Changing an antibody Fv against a Burkholderiales excisionase

The target, an excisionase from Burkholderiales or possibly one domain of it: MSKRVKLLDWAERHFDPVPSLWTLRRLVRDGKIEPKPVKVGKCYYVQEDARPIDHNQRQTLLDRVRARKAA

The starting Fv: VH: QVQLQQSGPELVRPGVSVKISCKGSGYNFTDYEMHWVKQSHAKSLEWIGVFLTFDDSTNYNQKFKGRATMTVDKSSSTAYMELARLTSEDSAIYYCARSVRIYFGLTGMGYWGQGTSVTVSS VL: DIVLTQSPASLAVSLGQRATISCRASESVIEVFGSPMNWFQQKPGQPPKLLISAASRLQSGVPARFIGSGSGTDFSLNIHPVEEDDTAMYFCQQFLNGRATFGGGTKLEIK

Predicted complex (target, then binder):
């Protein structure tokens, strides 16, 4: 079972460059991280192997970044 | 239709506080960010801060941190901005502005209130 | 804070010609998903109106003659052909890392 980590710690393993915390909170709001992060207190926690998703269905920078960082 | 209705004009003396309201309608209040913007001299725009209504996160312009306080009342879909210890330099029009979703994590200020005039006079 | 320097401060352009407004940032305005640079139009007595987001994305209901471009530190708004209704103030605005700043504004007049 994948452990959960803080949202920024997850992002540091999956993106280069790392999105700002404000951008990551928008991604949580918009359902762009699967499985969905959970909020505990003031912090979001996310499964270590969670993946960012893009509903646009076109090749994106996100897909290339995700491929380079492989969870 | 998305509408942002701000409270009416304020005429106040130096040293007091003012609290401006911004009622949002025509959308789900927690799906978008709310910004506050000051416009002095009819030209100069200054960003005050942003409130992410989804999780109550805030970022403030450092110039206003400690004087400006942004809050929301989700039950009435209303955002508030309170500015303390007013001086004549705070005389301006204050806007609320709701975000739009542009692209994966990007945004803009797509809907604006009508503005609230604040005049600080001795 | 990222300082945005607009130029020119004002310009007058003949009807039907091209207007070009420059916005230079003191730091690179790039995030992993794009450039968070926006352009606004403001007419007297009205709030600002969003024209362009993400450097080049046209906001719904805005005419295609408004063209945003640029990346990094250098951005521009081009208006071609310029129409009478384009007389206004124009502002660039960046929103990198959840913190916004505005340019000083550019006044466009039609000759």
């Amino acid at each position: 079972m994948s452990k959960r980590v803080k949202l920024l710690d997850w992002a540091e393993r999956h993106f280069d460059p790392v999105p700002s915390l404000w951008t990551l909170r928008r991604l949580v709001r918009d359902g762009k991280i699967e499985p969905k992060p959970v909020k505990v207190g003031k912090c979001y926690y996310v499964q270590e192997d969670a993946r960012p998703i893009d509903h646009n269905q076109r090749q994106t920078l996100l897909d290339r970044v995700r491929a380079r960082k492989a969870a | 239709q998305v509408q942002l209705q701000q409270s009416g004009p304020e005429l106040v003396r130096p040293g007091v506080s003012v609290k401006i309201s911004c009622k949002g309608s025509g959308y789900n209040f927690t799906d978008y960010e709310m910004h506050w913007v000051k416009q002095s001299h009819a030209k100069s725009l200054e960003w005050i801060g942003v409130f992410l209504t989804f999780d109550d996160s805030t970022n403030y312009n450092q110039k206003f941190k400690g004087r400006a306080t942004m809050t929301v009342d989700k039950s009435s879909s209303t955002a508030y901005m309170e500015l303390a210890r007013l001086t004549s330099e705070d005389s301006a029009i204050y806007y609320c502005a709701r975000s739009v979703r542009i692209y994966f994590g990007l945004t803009g200020m797509g809907y604006w209130g009508q503005g609230t005039s604040v005049t600080v006079s001795s | 804070d990222i300082v945005l320097t607009q130029s020119p401060a004002s310009l007058a352009v003949s009807l039907g010609q091209r207007a070009t407004i420059s916005c230079r940032a003191s730091e690179s305005v790039i995030e992993v998903f794009g450039s968070p640079m926006n352009w606004f139009q403001q007419k007297p007595g009205q709030p600002p109106k969003l024209l362009i987001s993400a450097a080049s994305r046209l906001q719904s209901g805005v005419p295609a003659r408004f063209i945003g471009s640029g990346s990094g530190t250098d951005f521009s708004l081009n208006i071609h052909p310029v129409e009478e209704d384009d007389t206004a103030m124009y502002f660039c605005q960046q929103f990198l890392n959840g913190r916004a700043t505005f340019g000083g504004g550019t006044k466009l007049e039609i000759k």

The site is largely helical. It offers the broad ring of Trp22, a positive cluster of Arg25, Arg26 and Arg29, and nonpolar surface at Phe15, Pro17, Pro19 and Leu27. VH faces the tryptophan and arginines and reaches Asp30 and Lys32, while VL covers the prolines and Thr23.

Binder residues are marked VH or VL, and unmarked residues belong to the target. Numbering runs sequentially along each chain. All structures and binding outcomes here are predictions, and none has been measured.

1. Is the VH L52M/F54M/F104Y mutant predicted to bind less well than the parent sequence, here the starting Fv? Result: Yes, much weaker binding is predicted. In the parent, VH Leu52 rests on Trp22, Arg25 and Arg29, VH Phe54 on Val28, Arg29 and Tyr44, and VH Phe104 on Leu27, Lys32, Ile53 and Asp54. The mutant cannot be placed reliably, so which patch suffers is unclear.

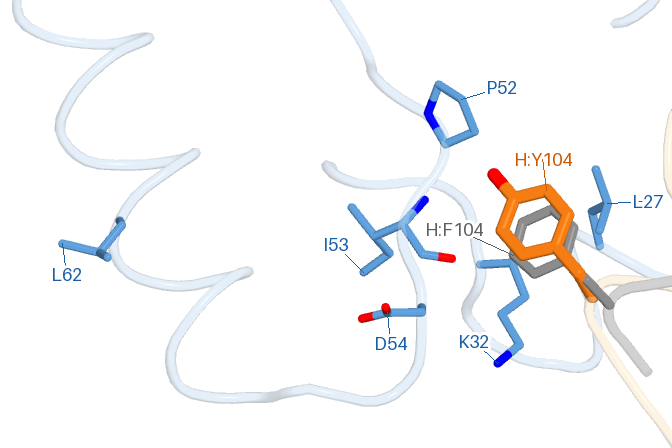
VH F104Y beside Leu27, Lys32, Ile53 and Asp54, with the old side chain gray, the new one orange and target residues blue. These views use one predicted model apiece and draw its polar contacts as dashes; the text goes by what most predictions agree on, which may be fewer bonds.

2. Is VH F54M/R101I predicted to help or hurt? Result: It hurts. VH Arg101 forms a salt bridge with Asp30, despite lying near the positive Arg29. Isoleucine cannot keep that bridge, and methionine lacks the flat ring of VH Phe54. Either loss could matter, but the new arrangement is uncertain.

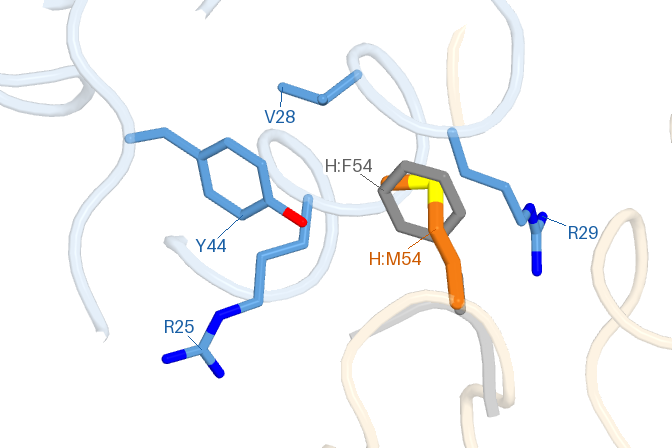
VH F54M with Arg25, Val28, Arg29 and Tyr44.

3. With VH T107L and VL E31D, is predicted binding increased, decreased or unchanged? Result: Decreased. VH Thr107 only grazes Arg26, whereas VL Glu31 hydrogen-bonds to Thr23. Leucine might crowd the interface, or the shorter aspartate might fall short; there is no dependable structure to decide.

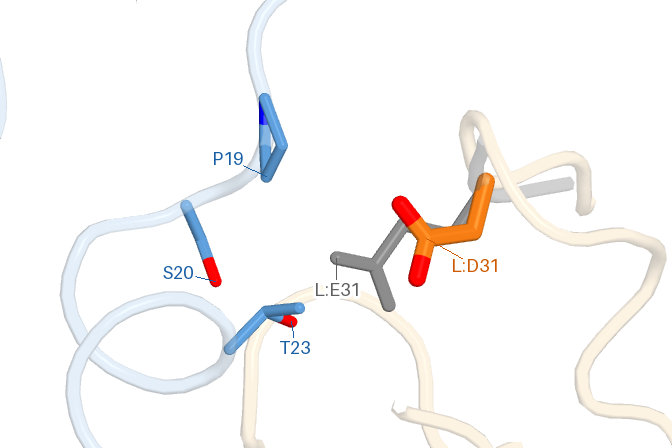
VL E31D near Pro19, Ser20 and Thr23.

4. Would VH S57G/Y103L with VL V32R be expected to bind less well than the parent sequence? Result: Yes, weaker binding is predicted. Glycine gives up the hydrogen bond from VH Ser57 to Arg25 and most of its contact with Trp22, and VH Glu33 stops packing against Arg26. VH position 103 has no lasting contact either way. VL Arg32 adds Phe15, VL Glu31 bonds to Ser20 and VL Phe95 meets Arg26, apparently without making up the difference.

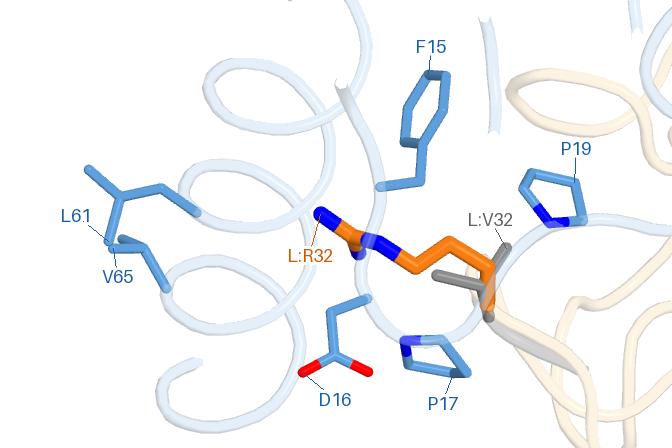
VL V32R among Phe15, Pro17 and Pro19.

5. Does VH D55P/S57G help or hurt in the prediction? Result: It hurts greatly. VH Asp55 pairs with Arg25 and hydrogen-bonds to Lys39 and Tyr44, and VH Ser57 also holds Arg25. No reliable complex emerges. Plausibly, Arg25 loses both partners while proline and glycine alter the loop's shape.

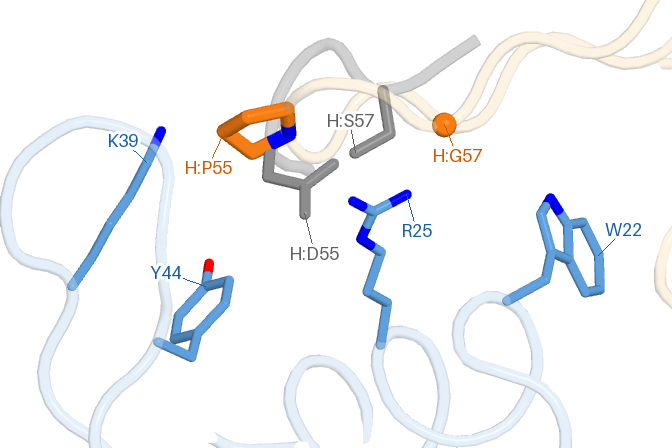
VH D55P/S57G with Trp22, Arg25, Lys39 and Tyr44.

6. How would you classify computed binding after VH D55K/R101N and VL F33T: increased, decreased or unchanged? Result: Sharply decreased. The changes remove the salt-bridge partners of Arg25 and Asp30, along with a ring that lies against Phe15, Thr23 and Leu27. Lysine may also repel Arg25, although the mutant's placement is unresolved.

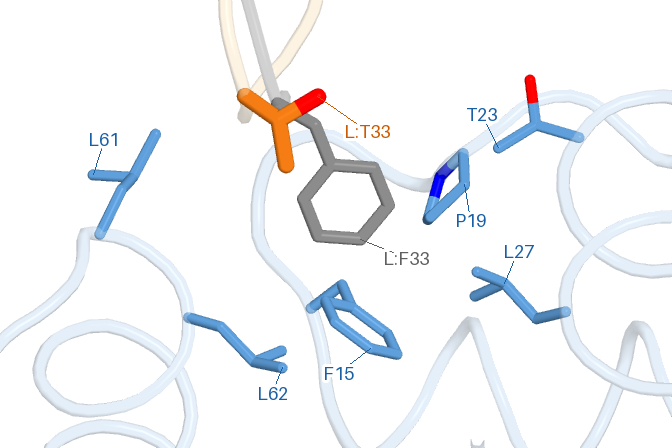
VL F33T, overlaid on the parent's pose, with Phe15, Thr23 and Leu27.

7. Is weaker binding predicted for VH D55Y/R101M/F104Y than for the parent sequence? Result: Yes, far weaker binding is predicted. Neutral side chains replace the same two charged partners of Arg25 and Asp30. No trustworthy pose is found, but the outcome suggests that nonpolar bulk is a poor substitute for these ion pairs.

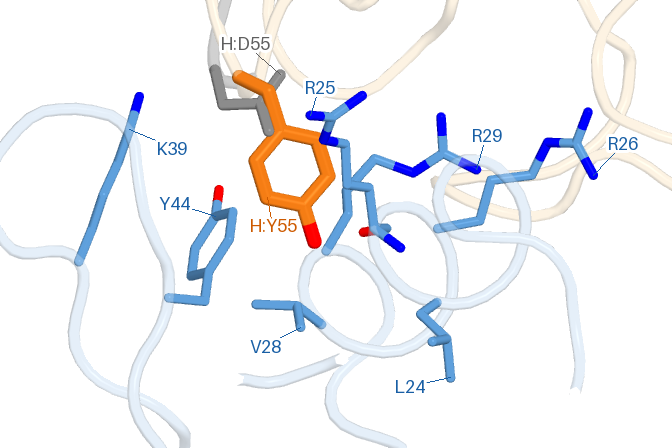
VH D55Y, overlaid on the parent's pose, near Arg25, Lys39 and Tyr44.

8. Is VH F104Y with VL E31D expected to help or hurt? Result: Neither, and the parent sequence stays. VH Tyr104 keeps much of the ring's packing and adds hydrogen bonds to the backbone of Ile53 and Asn56. VL Asp31, one carbon shorter than glutamate, loses the bond to Thr23. Gain and loss may cancel, or both may be small.

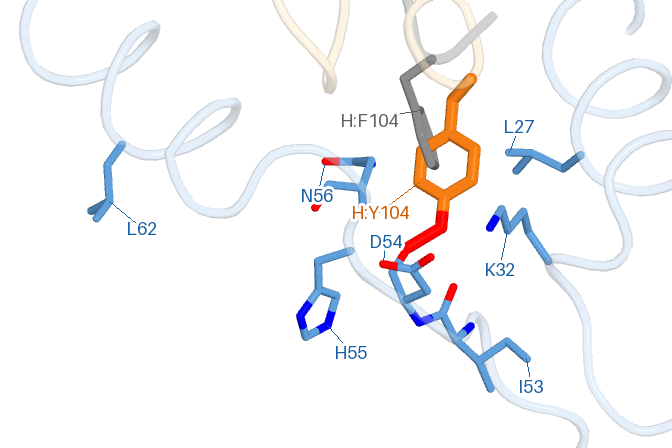
VH F104Y with Leu27, Lys32, Ile53, Asp54, His55 and Asn56.

9. Does VH V50W/T58Y leave predicted binding increased, decreased or unchanged? Result: Greatly decreased. VH Val50 sits against Trp22, which VH Thr58 just brushes. Two large aromatics may overfill this region, though no firm model confirms it.

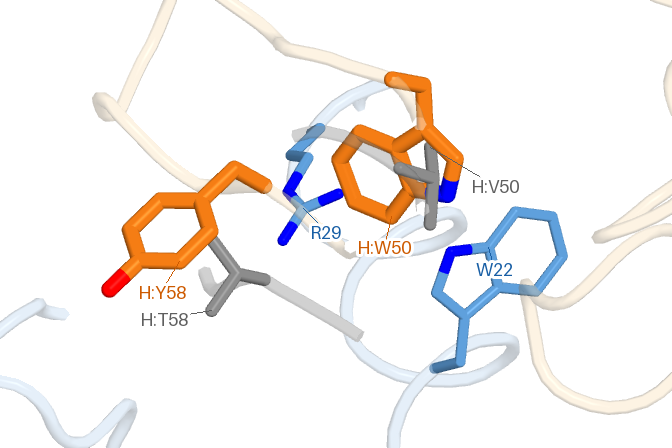
VH V50W/T58Y beside Trp22 and Arg29.

10. Would VH L52M/F104Y be expected to bind less well than the parent sequence? Result: No, better binding is predicted, and this mutant becomes the parent sequence. VH Met52 keeps Trp22 and Arg25 and trades Arg29 for Arg26; its flexible chain may fit better between them. VH Tyr104 touches the same residues as phenylalanine, and VH Phe54 leaves Val28. Neither change can take sole credit. Mutant 1 differs only by VH F54M, so that change is costly in this background.

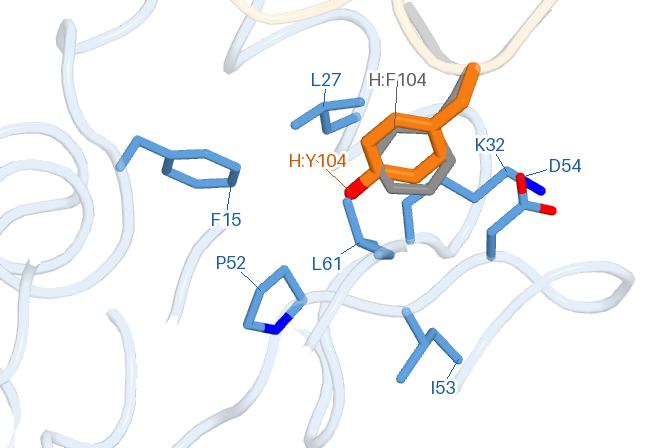
VH F104Y among Leu27, Lys32, Ile53 and Asp54.

11. Does VH R101K/Y104D with VL V32I help or hurt modelled binding? Result: It helps, and all three changes enter the parent sequence. VH Lys101 preserves the bridge to Asp30. VH Asp104 exchanges most of the aromatic packing for a salt bridge with Lys32, despite the nearby negative Asp54. VL Ile32 keeps both prolines and reaches Phe15 and Val65, while VL Phe33 lets go of Phe15. The new ion pair and the wider nonpolar contact are both plausible contributors.

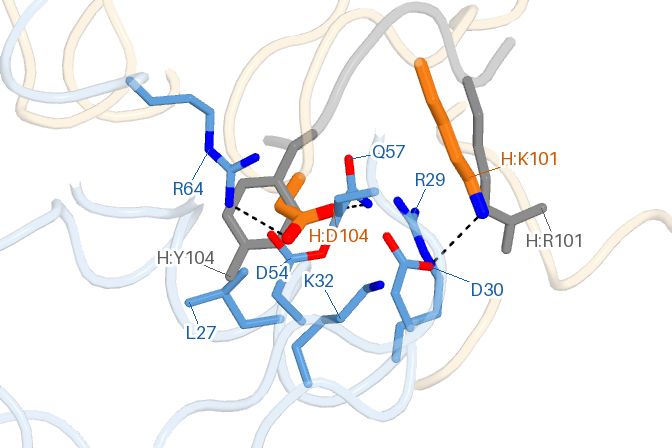
VH R101K/Y104D with Arg29, Asp30, Lys32 and Asp54.

12. Is computed binding increased, decreased or unchanged by VH V50P/F54I? Result: Strongly decreased. The new residues still touch Trp22 and Arg29, respectively, so their own contacts explain little. Elsewhere, VH Glu33 loses packing with Arg26, and VL Glu31 loses its bond to the Ser20 backbone and its packing with Thr23. The Fv may have shifted.

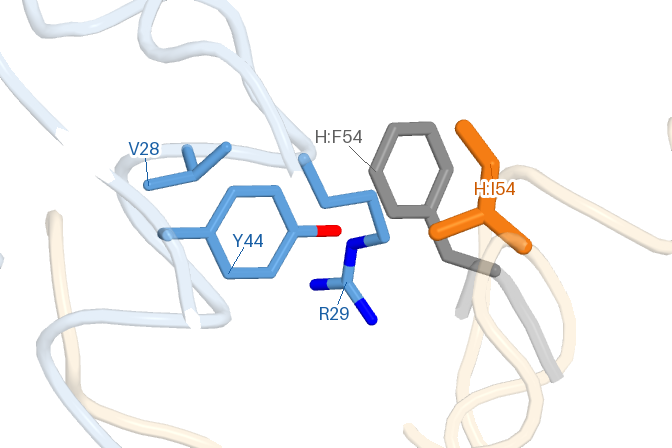
VH F54I near Val28, Arg29 and Tyr44.

13. Is VH N59Q with VL G98P predicted to bind less well than the parent sequence? Result: Yes, its computed binding is weaker. Trp22 gains contact with VL Pro98 but largely loses VH position 59. VL Asn97 gains a hydrogen bond to Thr23, while VL Glu31 loses one to Ser20. These exchanges do not clearly explain the decline.

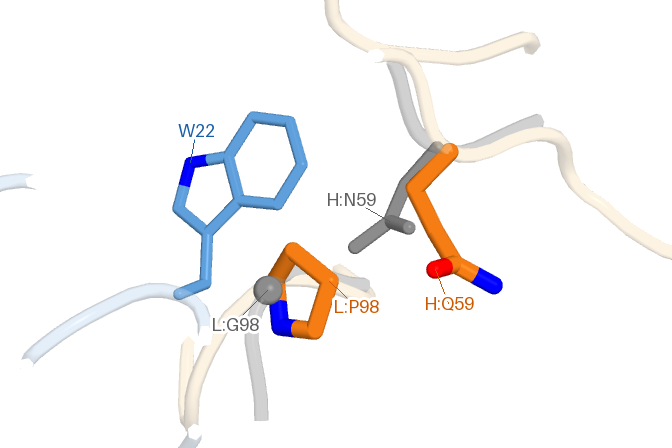
VH N59Q and VL G98P with Trp22.

14. Is VH E33Q/T58I with VL G98Y predicted to help or hurt? Result: It hurts badly. VH Glu33 bridges both Arg26 and Arg29 and hydrogen-bonds to Trp22, whereas the other two positions scarcely meet the target. The lost charge is the natural suspect, but it is not tested alone, and the mutant has no convincing pose.

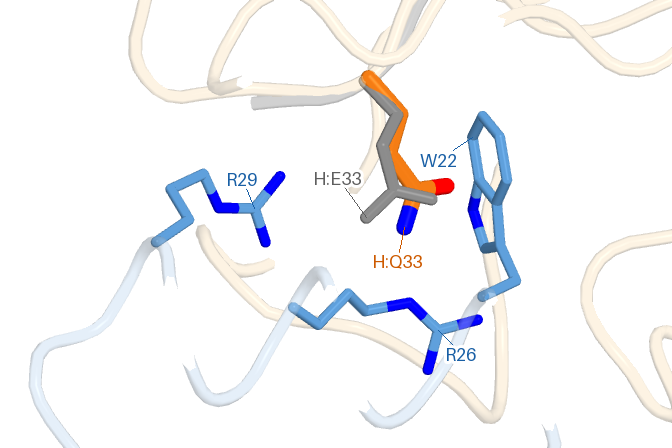
VH E33Q, overlaid on the parent's pose, with Trp22, Arg26 and Arg29.

15. How would you classify predicted binding after VH D31W/S57W: increased, decreased or unchanged? Result: Greatly decreased. VH position 31 keeps its backbone hydrogen bond to Arg29. VH Trp57 still packs against Trp22 and Arg25 but lacks serine's bond to Arg25. Trp22 also loses its bond to VH Glu33 and meets VL Phe95, suggesting that the added bulk disturbs the polar network.

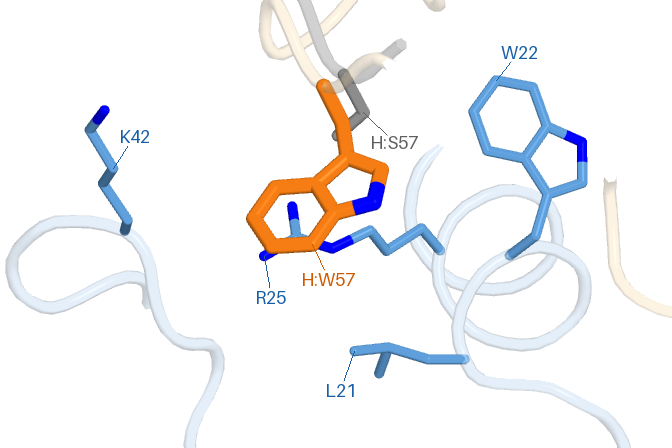
VH S57W beside Leu21, Trp22, Arg25 and Lys42.

16. Would VH Y32G/F54Q be expected to bind less well than the parent sequence? Result: Yes, much weaker binding is predicted. Both positions remain near Arg29, but VH Asp31 loses its backbone bond to that arginine, and VH Glu33 its packing with Arg26. The two rings may help hold the binder's loops in shape.

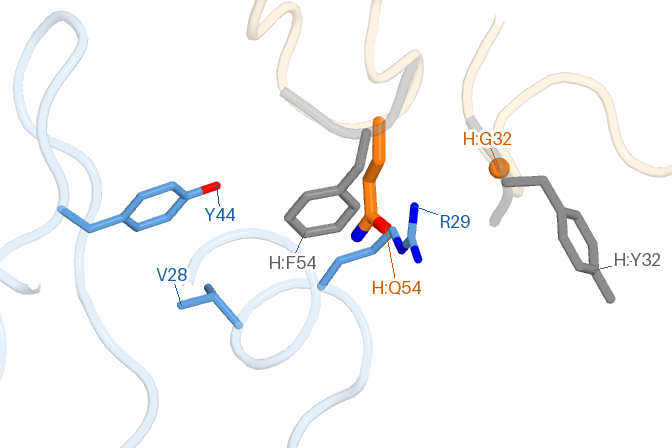
VH Y32G/F54Q with Val28, Arg29 and Tyr44.

17. Does VH E33Q/D104N with VL E31N help or hurt in the prediction? Result: It hurts severely. Three acids become amides, which can hydrogen-bond but cannot sustain the salt bridges to Arg26, Arg29 and Lys32. The shorter VL Asn31 may also miss Ser20 and Thr23. Without a settled structure, these remain inferences.

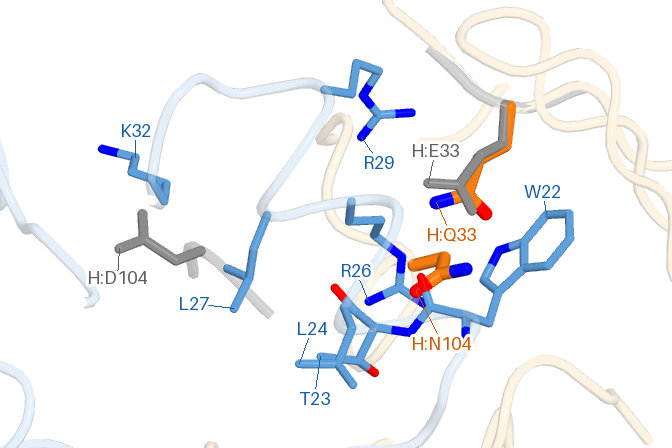
VH E33Q/D104N, overlaid on the parent's pose, with Trp22, Arg26, Arg29 and Lys32.

18. With VH D55N/Y103M, is expected binding increased, decreased or unchanged? Result: Decreased. VH Asn55 retains the hydrogen bonds to Lys39 and Tyr44 but loses the bridge to Arg25, which also stops packing against VH Ser57. VH position 103 gives up only a glancing contact with Gln59, so the missing charge seems the likelier cause.

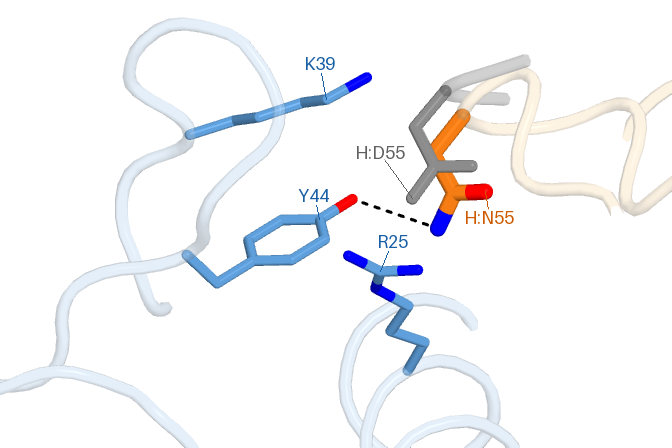
VH D55N with Arg25, Lys39 and Tyr44.

The best design is mutant 11, which differs from the start by VH L52M/R101K/F104D and VL V32I. It is predicted to bind far better than the starting Fv, with moderate confidence in the modelled interface.

Its sequence: VH: QVQLQQSGPELVRPGVSVKISCKGSGYNFTDYEMHWVKQSHAKSLEWIGVFMTFDDSTNYNQKFKGRATMTVDKSSSTAYMELARLTSEDSAIYYCARSVKIYDGLTGMGYWGQGTSVTVSS VL: DIVLTQSPASLAVSLGQRATISCRASESVIEIFGSPMNWFQQKPGQPPKLLISAASRLQSGVPARFIGSGSGTDFSLNIHPVEEDDTAMYFCQQFLNGRATFGGGTKLEIK

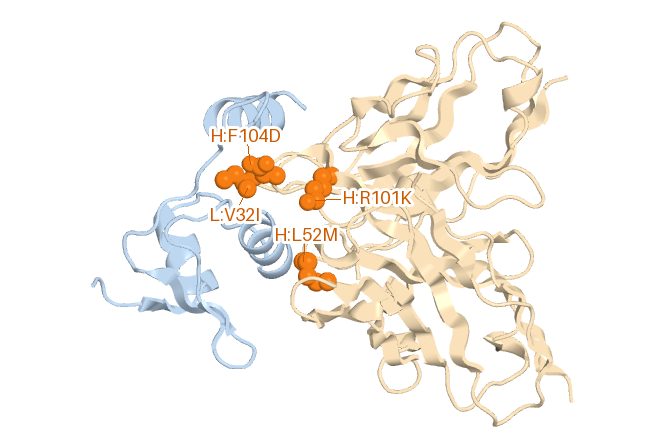
The whole final complex, with the target pale blue, the binder pale orange and side chains that differ from the start as orange spheres.

What, then, does this target want? The predictions favor matched charges: acids at VH 33 for Arg26 and Arg29, at VH 55 for Arg25 and at VH 104 for Lys32, with a positive residue at VH 101 for Asp30. An aromatic ring is also tolerated at VH 104. Around Trp22 they favor modest side chains, namely VH Val50, VH Met52, VH Ser57 and VH Asn59, with the ring of VH Phe54 against Arg29. VL Glu31 has the reach to bond with Ser20 and Thr23, while VL Ile32 and VL Phe33 cover the nonpolar patch.

The predictions disfavor neutralizing the acids that face the arginines, replacing VH Phe54, crowding Trp22 with large aromatics, and putting proline or glycine at the contact positions from VH 50 to VH 57. Most of these changes are tested in combination, so the overall pattern is firmer than the verdict on any one residue.